Biochemist: The target is a PadR N-terminal domain-containing transcription regulator, with this sequence: MKKKESILTNLTKLYTLSLLKKKSRHGYDIITTFSARTGKKLSPGQIYPLLDQMKKDGLLRVTIEFQGDRKRKVYSITEKGKKLYNHISDIIKDIIS

The starting design is a 65-residue minibinder: DDVEAPIFSEEEKERLRRVLPAGGFDAFLAVLREMLRESGFSDFEIEMLVEVFRDIYEEKIEESQ

How does it sit on the target?

Structural biologist: Every structure and binding effect I describe is computed rather than measured. The binder's third helix lays Phe44, Met48, Leu49 and Val52 against a hydrophobic surface that includes target Leu11, Leu14, Tyr15 and Phe34. Acidic residues along that helix pair with target Lys21, Lys22, Arg37 and Lys93. Binder Phe8, in the N-terminal loop, joins side chains from the first two helices around target Ile95 and Ile96.

Biochemist: Call the best design so far the parent sequence. I need a binder at least that good. Does glutamate 51 to glutamine clear the bar?

Structural biologist: Yes, it is predicted to match the parent sequence, which stays. Binder Gln51 still touches target Arg37 but loses the salt bridge and the contact with target Thr38. That charge pair seems dispensable.

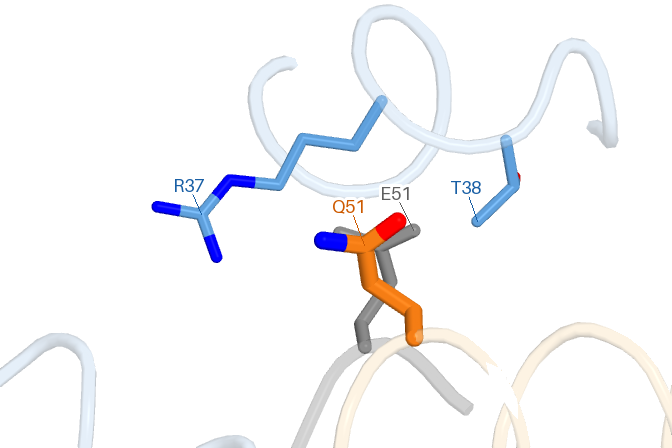
Glutamate 51 to glutamine beside target Arg37 and Thr38, with the old side chain gray, the new one orange and target residues blue. Dashes in these pictures mark polar contacts in a single prediction; the discussion ignores those that don't recur across predictions.

Biochemist: Would glutamate 51 to lysine, with lysine 60 to arginine, be a step backward?

Structural biologist: Yes, predicted binding worsens. Binder Lys51 puts a positive charge beside target Arg37, and binder Arg60 keeps target Ser97 but loses Ile96. Since neutral glutamine is tolerated at 51, repulsion is a plausible cause, though either replacement could be responsible.

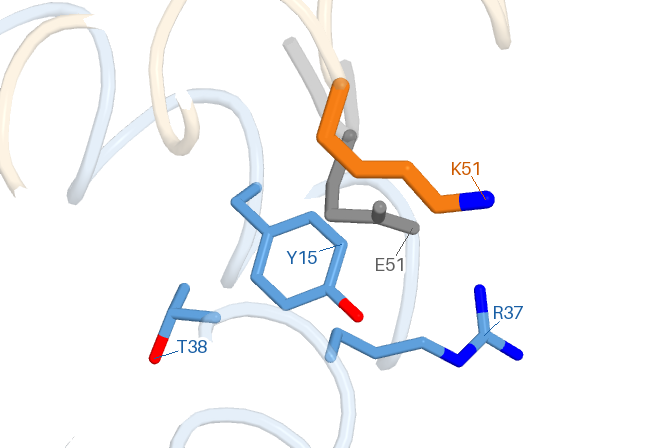
Glutamate 51 to lysine, with target Tyr15, Arg37 and Thr38.

Biochemist: Phenylalanine 8 to tryptophan: keep or toss?

Structural biologist: Either, as computed binding is about the same, so phenylalanine stays. Both rings rest on target Ile95, and the larger one finds no new partner.

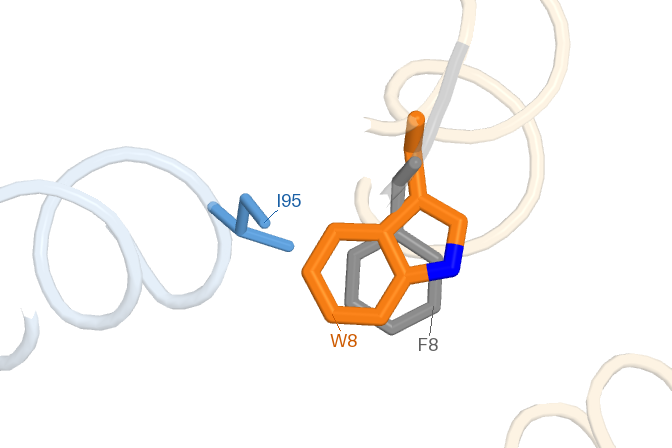
Phenylalanine 8 to tryptophan, with target Ile95.

Biochemist: Does aspartate 2 to asparagine make a weaker binder?

Structural biologist: No, modelled binding is essentially unchanged, and the parent sequence stands. Neither side chain holds a steady target contact. Binder Phe8 and Phe41 pick up target Met1, without evident benefit.

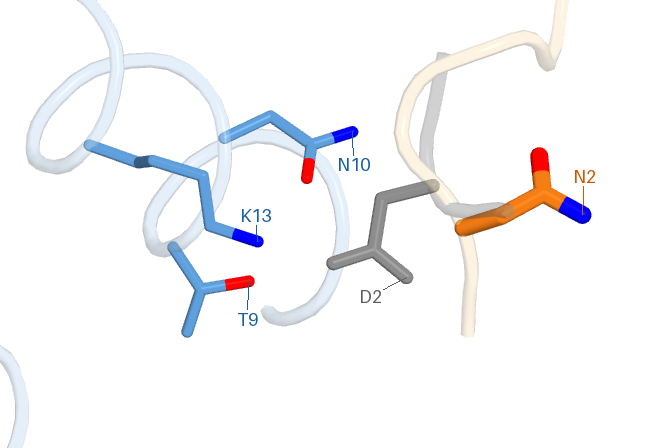
Aspartate 2 to asparagine, with target Thr9, Asn10 and Lys13.

Biochemist: Does the mutant combining phenylalanine 44 to isoleucine and leucine 49 to lysine measure up?

Structural biologist: Yes, it is predicted to draw level, without displacing the parent sequence. Binder Ile44 keeps target Phe34 and trades Leu42 and Gln46 for Lys40. Binder Lys49 still lies against target Leu11 and adds a hydrogen bond to Thr12, as a long hydrocarbon stem with a polar tip can. The binder also shifts, so gains and losses may cancel.

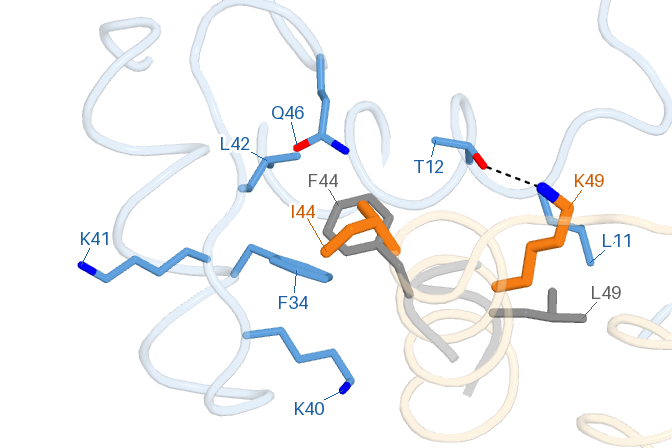
Phenylalanine 44 to isoleucine and leucine 49 to lysine, with target residues including Leu11, Thr12, Phe34 and Lys40.

Biochemist: Would isoleucine 7 to glutamate set the binder back?

Structural biologist: No, it is a large predicted step forward, and this mutant becomes the parent sequence. Neither residue contacts the target steadily, so the effect looks indirect. Binder Val3 now settles against target Lys13 and Leu14, and binder Glu4 makes a backbone hydrogen bond to target Asn10. Perhaps a water-loving side chain at 7 favors a loop arrangement that lets the N-terminus dock.

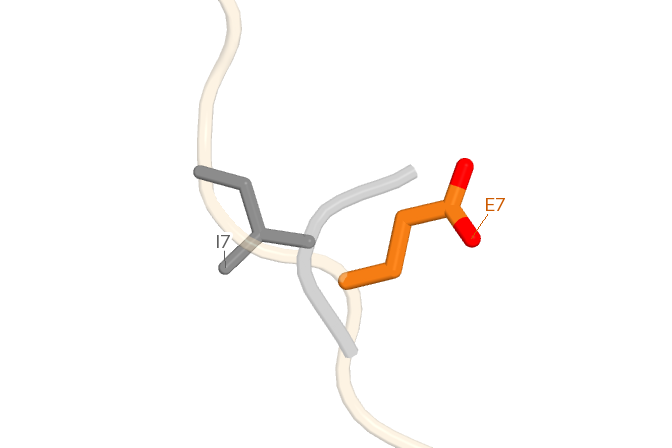
Isoleucine 7 to glutamate, with no target residue close enough to draw.

Biochemist: Keep or toss glutamate 4 to glycine?

Structural biologist: Toss; predicted binding worsens. The backbone hydrogen bond to target Asn10 goes, leaving binder Gly4 only grazing the target, and binder Ala5 loses target Ile91. Glycine's flexibility may loosen this stretch.

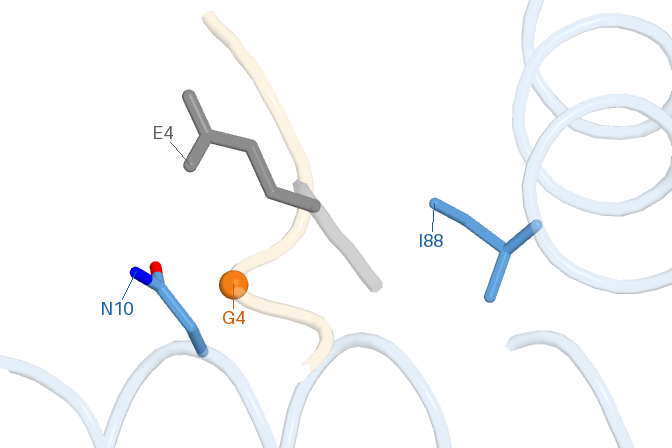
Glutamate 4 to glycine, with target Asn10 and Ile88.

Biochemist: Does leucine 20 to alanine weaken binding?

Structural biologist: Yes, the mutant is predicted to be weaker. Binder Leu20, in the first helix, presses against target Ile96, which alanine hardly reaches. The shorter side chain probably leaves that hydrophobic patch poorly covered.

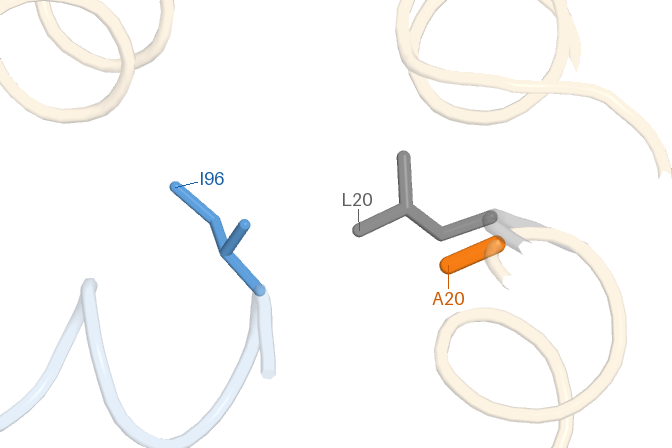
Leucine 20 to alanine, with target Ile96.

Biochemist: Is leucine 49 to valine at least as good as the parent sequence?

Structural biologist: No, its computed binding falls far short. Binder Val49 keeps target Leu11 and adds Thr12, but the binder shifts, and its Val3 loses target Lys13, Leu14 and Ile88. Lysine is tolerated here in the earlier double mutant, so the trouble may be valine's short reach or its branching next to the helix backbone.

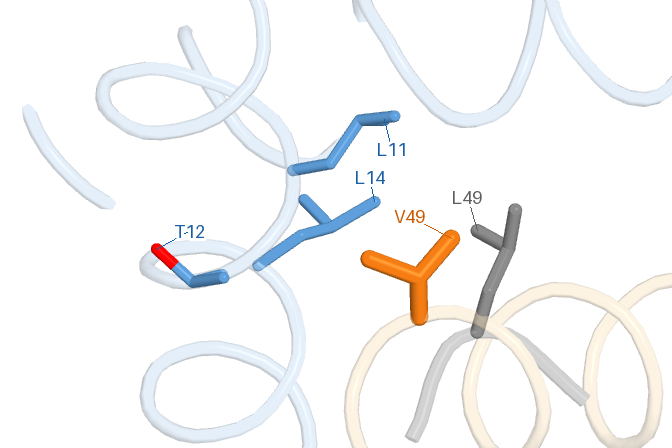
Leucine 49 to valine, with target Leu11, Thr12 and Leu14.

Biochemist: Would proline 6 to valine, plus lysine 13 to methionine, lose ground?

Structural biologist: Yes, predicted binding worsens greatly. Binder Met13 touches target Ile95 as the lysine does, and binder Val6 merely brushes target Leu11. However, binder Val3 leaves target Lys13 and Leu14, and the hydrogen bond to target Asn10 disappears. Proline's rigidity may hold the loop in place, but the two replacements cannot be separated.

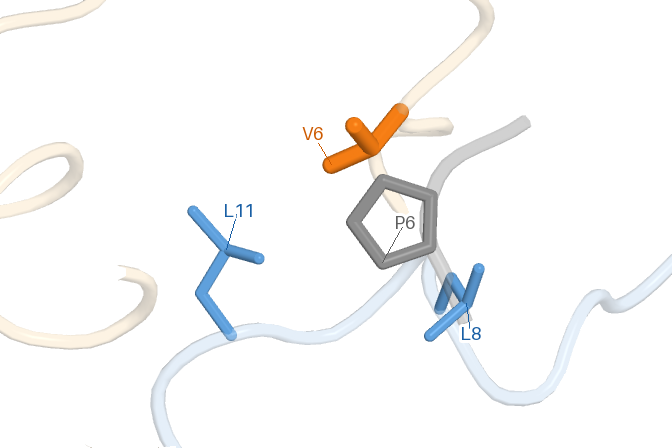
Proline 6 to valine, with target Leu8 and Leu11.

Biochemist: Leucine 16 to arginine: keep or discard?

Structural biologist: Discard; binding is predicted to be far worse. Binder Leu16 sits against target Ile95, and a charge in that oily setting could disrupt the interface or the binder's fold. The mutant cannot be placed reliably on the target, so its contacts are unknown.

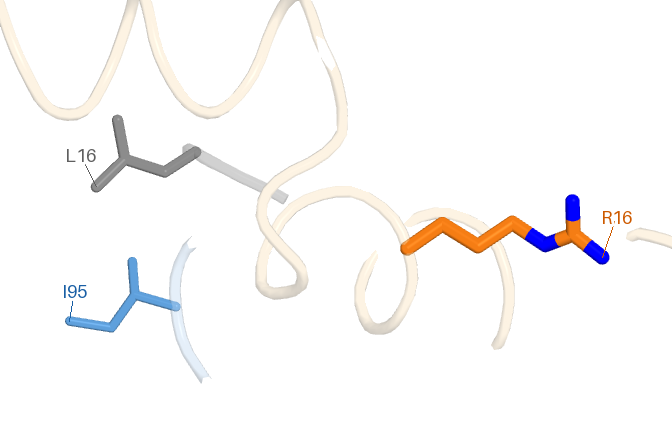
Leucine 16 to arginine, laid onto the parent sequence's pose beside target Ile95.

Biochemist: Does phenylalanine 44 to leucine make a weaker binder?

Structural biologist: No, a stronger one by prediction, and it becomes the parent sequence. Binder Leu44 retains target Leu8 and Phe34 while giving up the target loop from Lys40 to Leu42. Elsewhere, binder Leu16 loses target Ile95, but binder Arg17 gains a hydrogen bond to that residue's backbone and touches target Ser97. The smaller side chain may let the whole binder seat better.

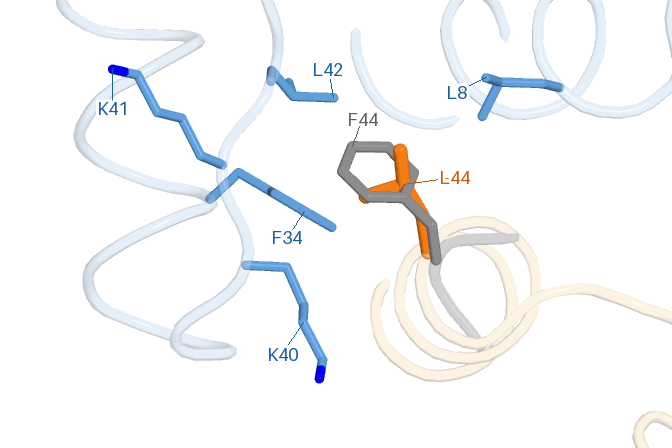
Phenylalanine 44 to leucine, with target Leu8, Phe34, Lys40, Lys41 and Leu42.

Biochemist: Does valine 3 to isoleucine, with phenylalanine 28 to leucine, clear the new bar?

Structural biologist: No, it is predicted to fall short. Binder Ile3 keeps valine's partners and adds target Leu17 and Leu59, while binder Leu28, in the second helix, still meets target Ile96. Yet binder Phe25 loses target Ile96 and binder Phe53 loses target Ile95. Those losses may outweigh the gains, though neither replacement can be blamed alone.

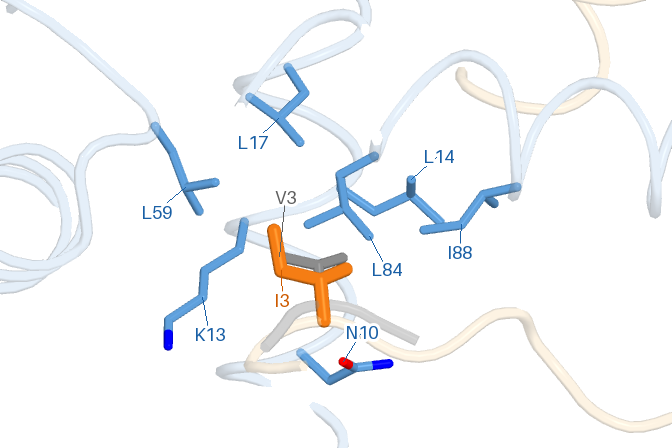
Valine 3 to isoleucine, with target residues including Leu14, Leu17, Leu59 and Ile88.

Biochemist: Would glutamate 63 to aspartate be a step backward?

Structural biologist: No, the prediction is more like standing still, so glutamate stays. Both acids, near the end of the third helix, form a salt bridge with target Lys93, suggesting that length matters little there.

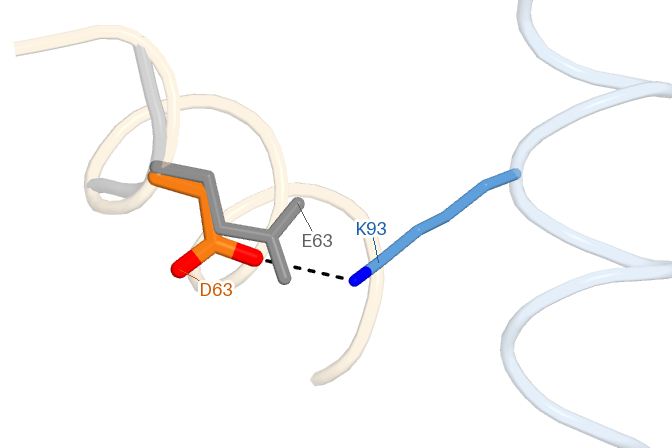
Glutamate 63 to aspartate, with target Lys93.

Biochemist: Phenylalanine 8 to tryptophan, on the current parent sequence: keep or toss?

Structural biologist: Toss; modelled binding drops sharply. The ring still meets target Ile95, but binder Val3 loses target Leu14 and Ile88, and binder Arg17 loses target Ser97. The same replacement is harmless in the starting design, so the extra bulk may matter only once the N-terminus is docked.

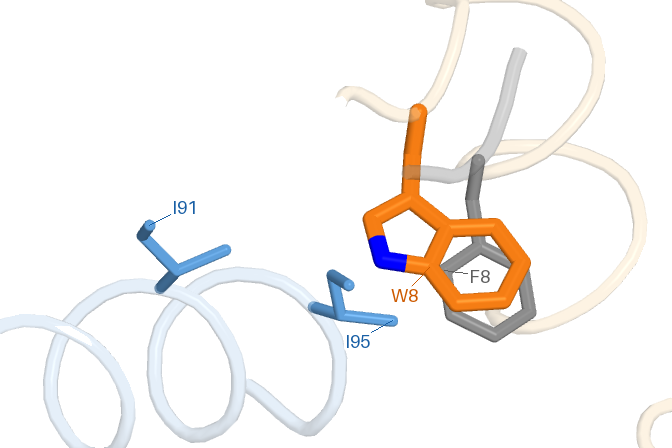
Phenylalanine 8 to tryptophan, with target Ile91 and Ile95.

Biochemist: Does methionine 48 to leucine, with lysine 60 to methionine, weaken binding?

Structural biologist: No, predicted binding strengthens, and both are carried forward. Binder Leu48 trades target Leu8 for Tyr15 while keeping Leu11, Thr12, Phe34 and Leu42. Binder Met60 keeps target Lys93 and adds Ile96, although binder Glu59 loses its salt bridge to that lysine. Leucine may fit its hydrophobic pocket better, and methionine removes a positive charge beside a target lysine, but the credit belongs to the pair.

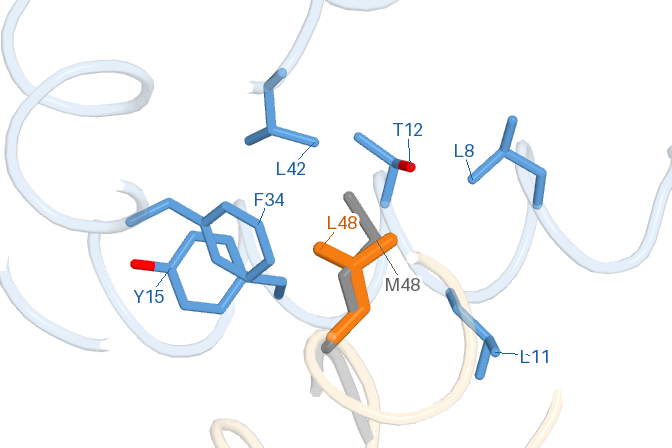
Methionine 48 to leucine, with target Leu8, Leu11, Thr12, Tyr15, Phe34 and Leu42.

Biochemist: Which design is best overall?

Structural biologist: The one combining isoleucine 7 to glutamate, phenylalanine 44 to leucine, methionine 48 to leucine and lysine 60 to methionine. It is predicted to bind far better than the start, with a confidently modelled interface. Its sequence is: DDVEAPEFSEEEKERLRRVLPAGGFDAFLAVLREMLRESGFSDLEIELLVEVFRDIYEEMIEESQ

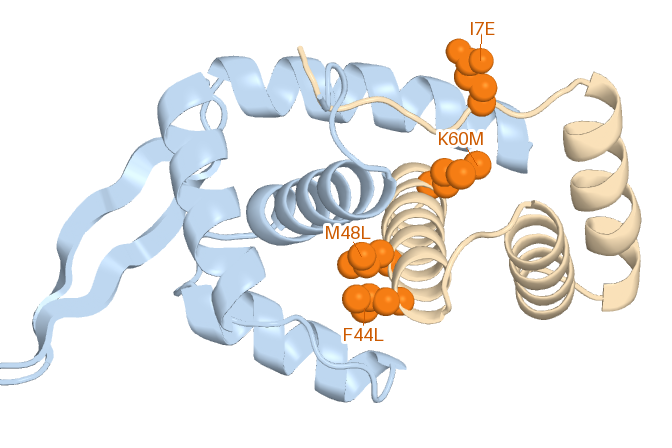
The final complex, with the target pale blue, the binder pale orange and side chains that differ from the start as orange spheres.

Biochemist: So what does this target want from a binder?

Structural biologist: The predictions favor a helix with leucines at binder positions 44, 48 and 49, facing target Leu8, Leu11, Tyr15 and Phe34. They also favor hydrophobic cover for target Ile95 and Ile96, supplied by binder Phe8, Leu20, Phe28, Phe53 and Met60. Leucine at 48 and methionine at 60 are supported only together.

They favor a docked N-terminus too, with binder Val3 against target Leu14 and Ile88 and binder Glu4 bonded to target Asn10, apparently helped by glutamate at binder position 7. Acidic side chains complement target Lys22, Arg37 and Lys93, though the binder tolerates glutamine at 51 and aspartate at 63.

In the binder, the predictions argue against glycine at 4, arginine at 16, alanine at 20, valine at 49 and, with the loop docked, tryptophan at 8. A positive charge at 51 and the loss of Pro6 are also suspect, on the evidence of double mutants alone.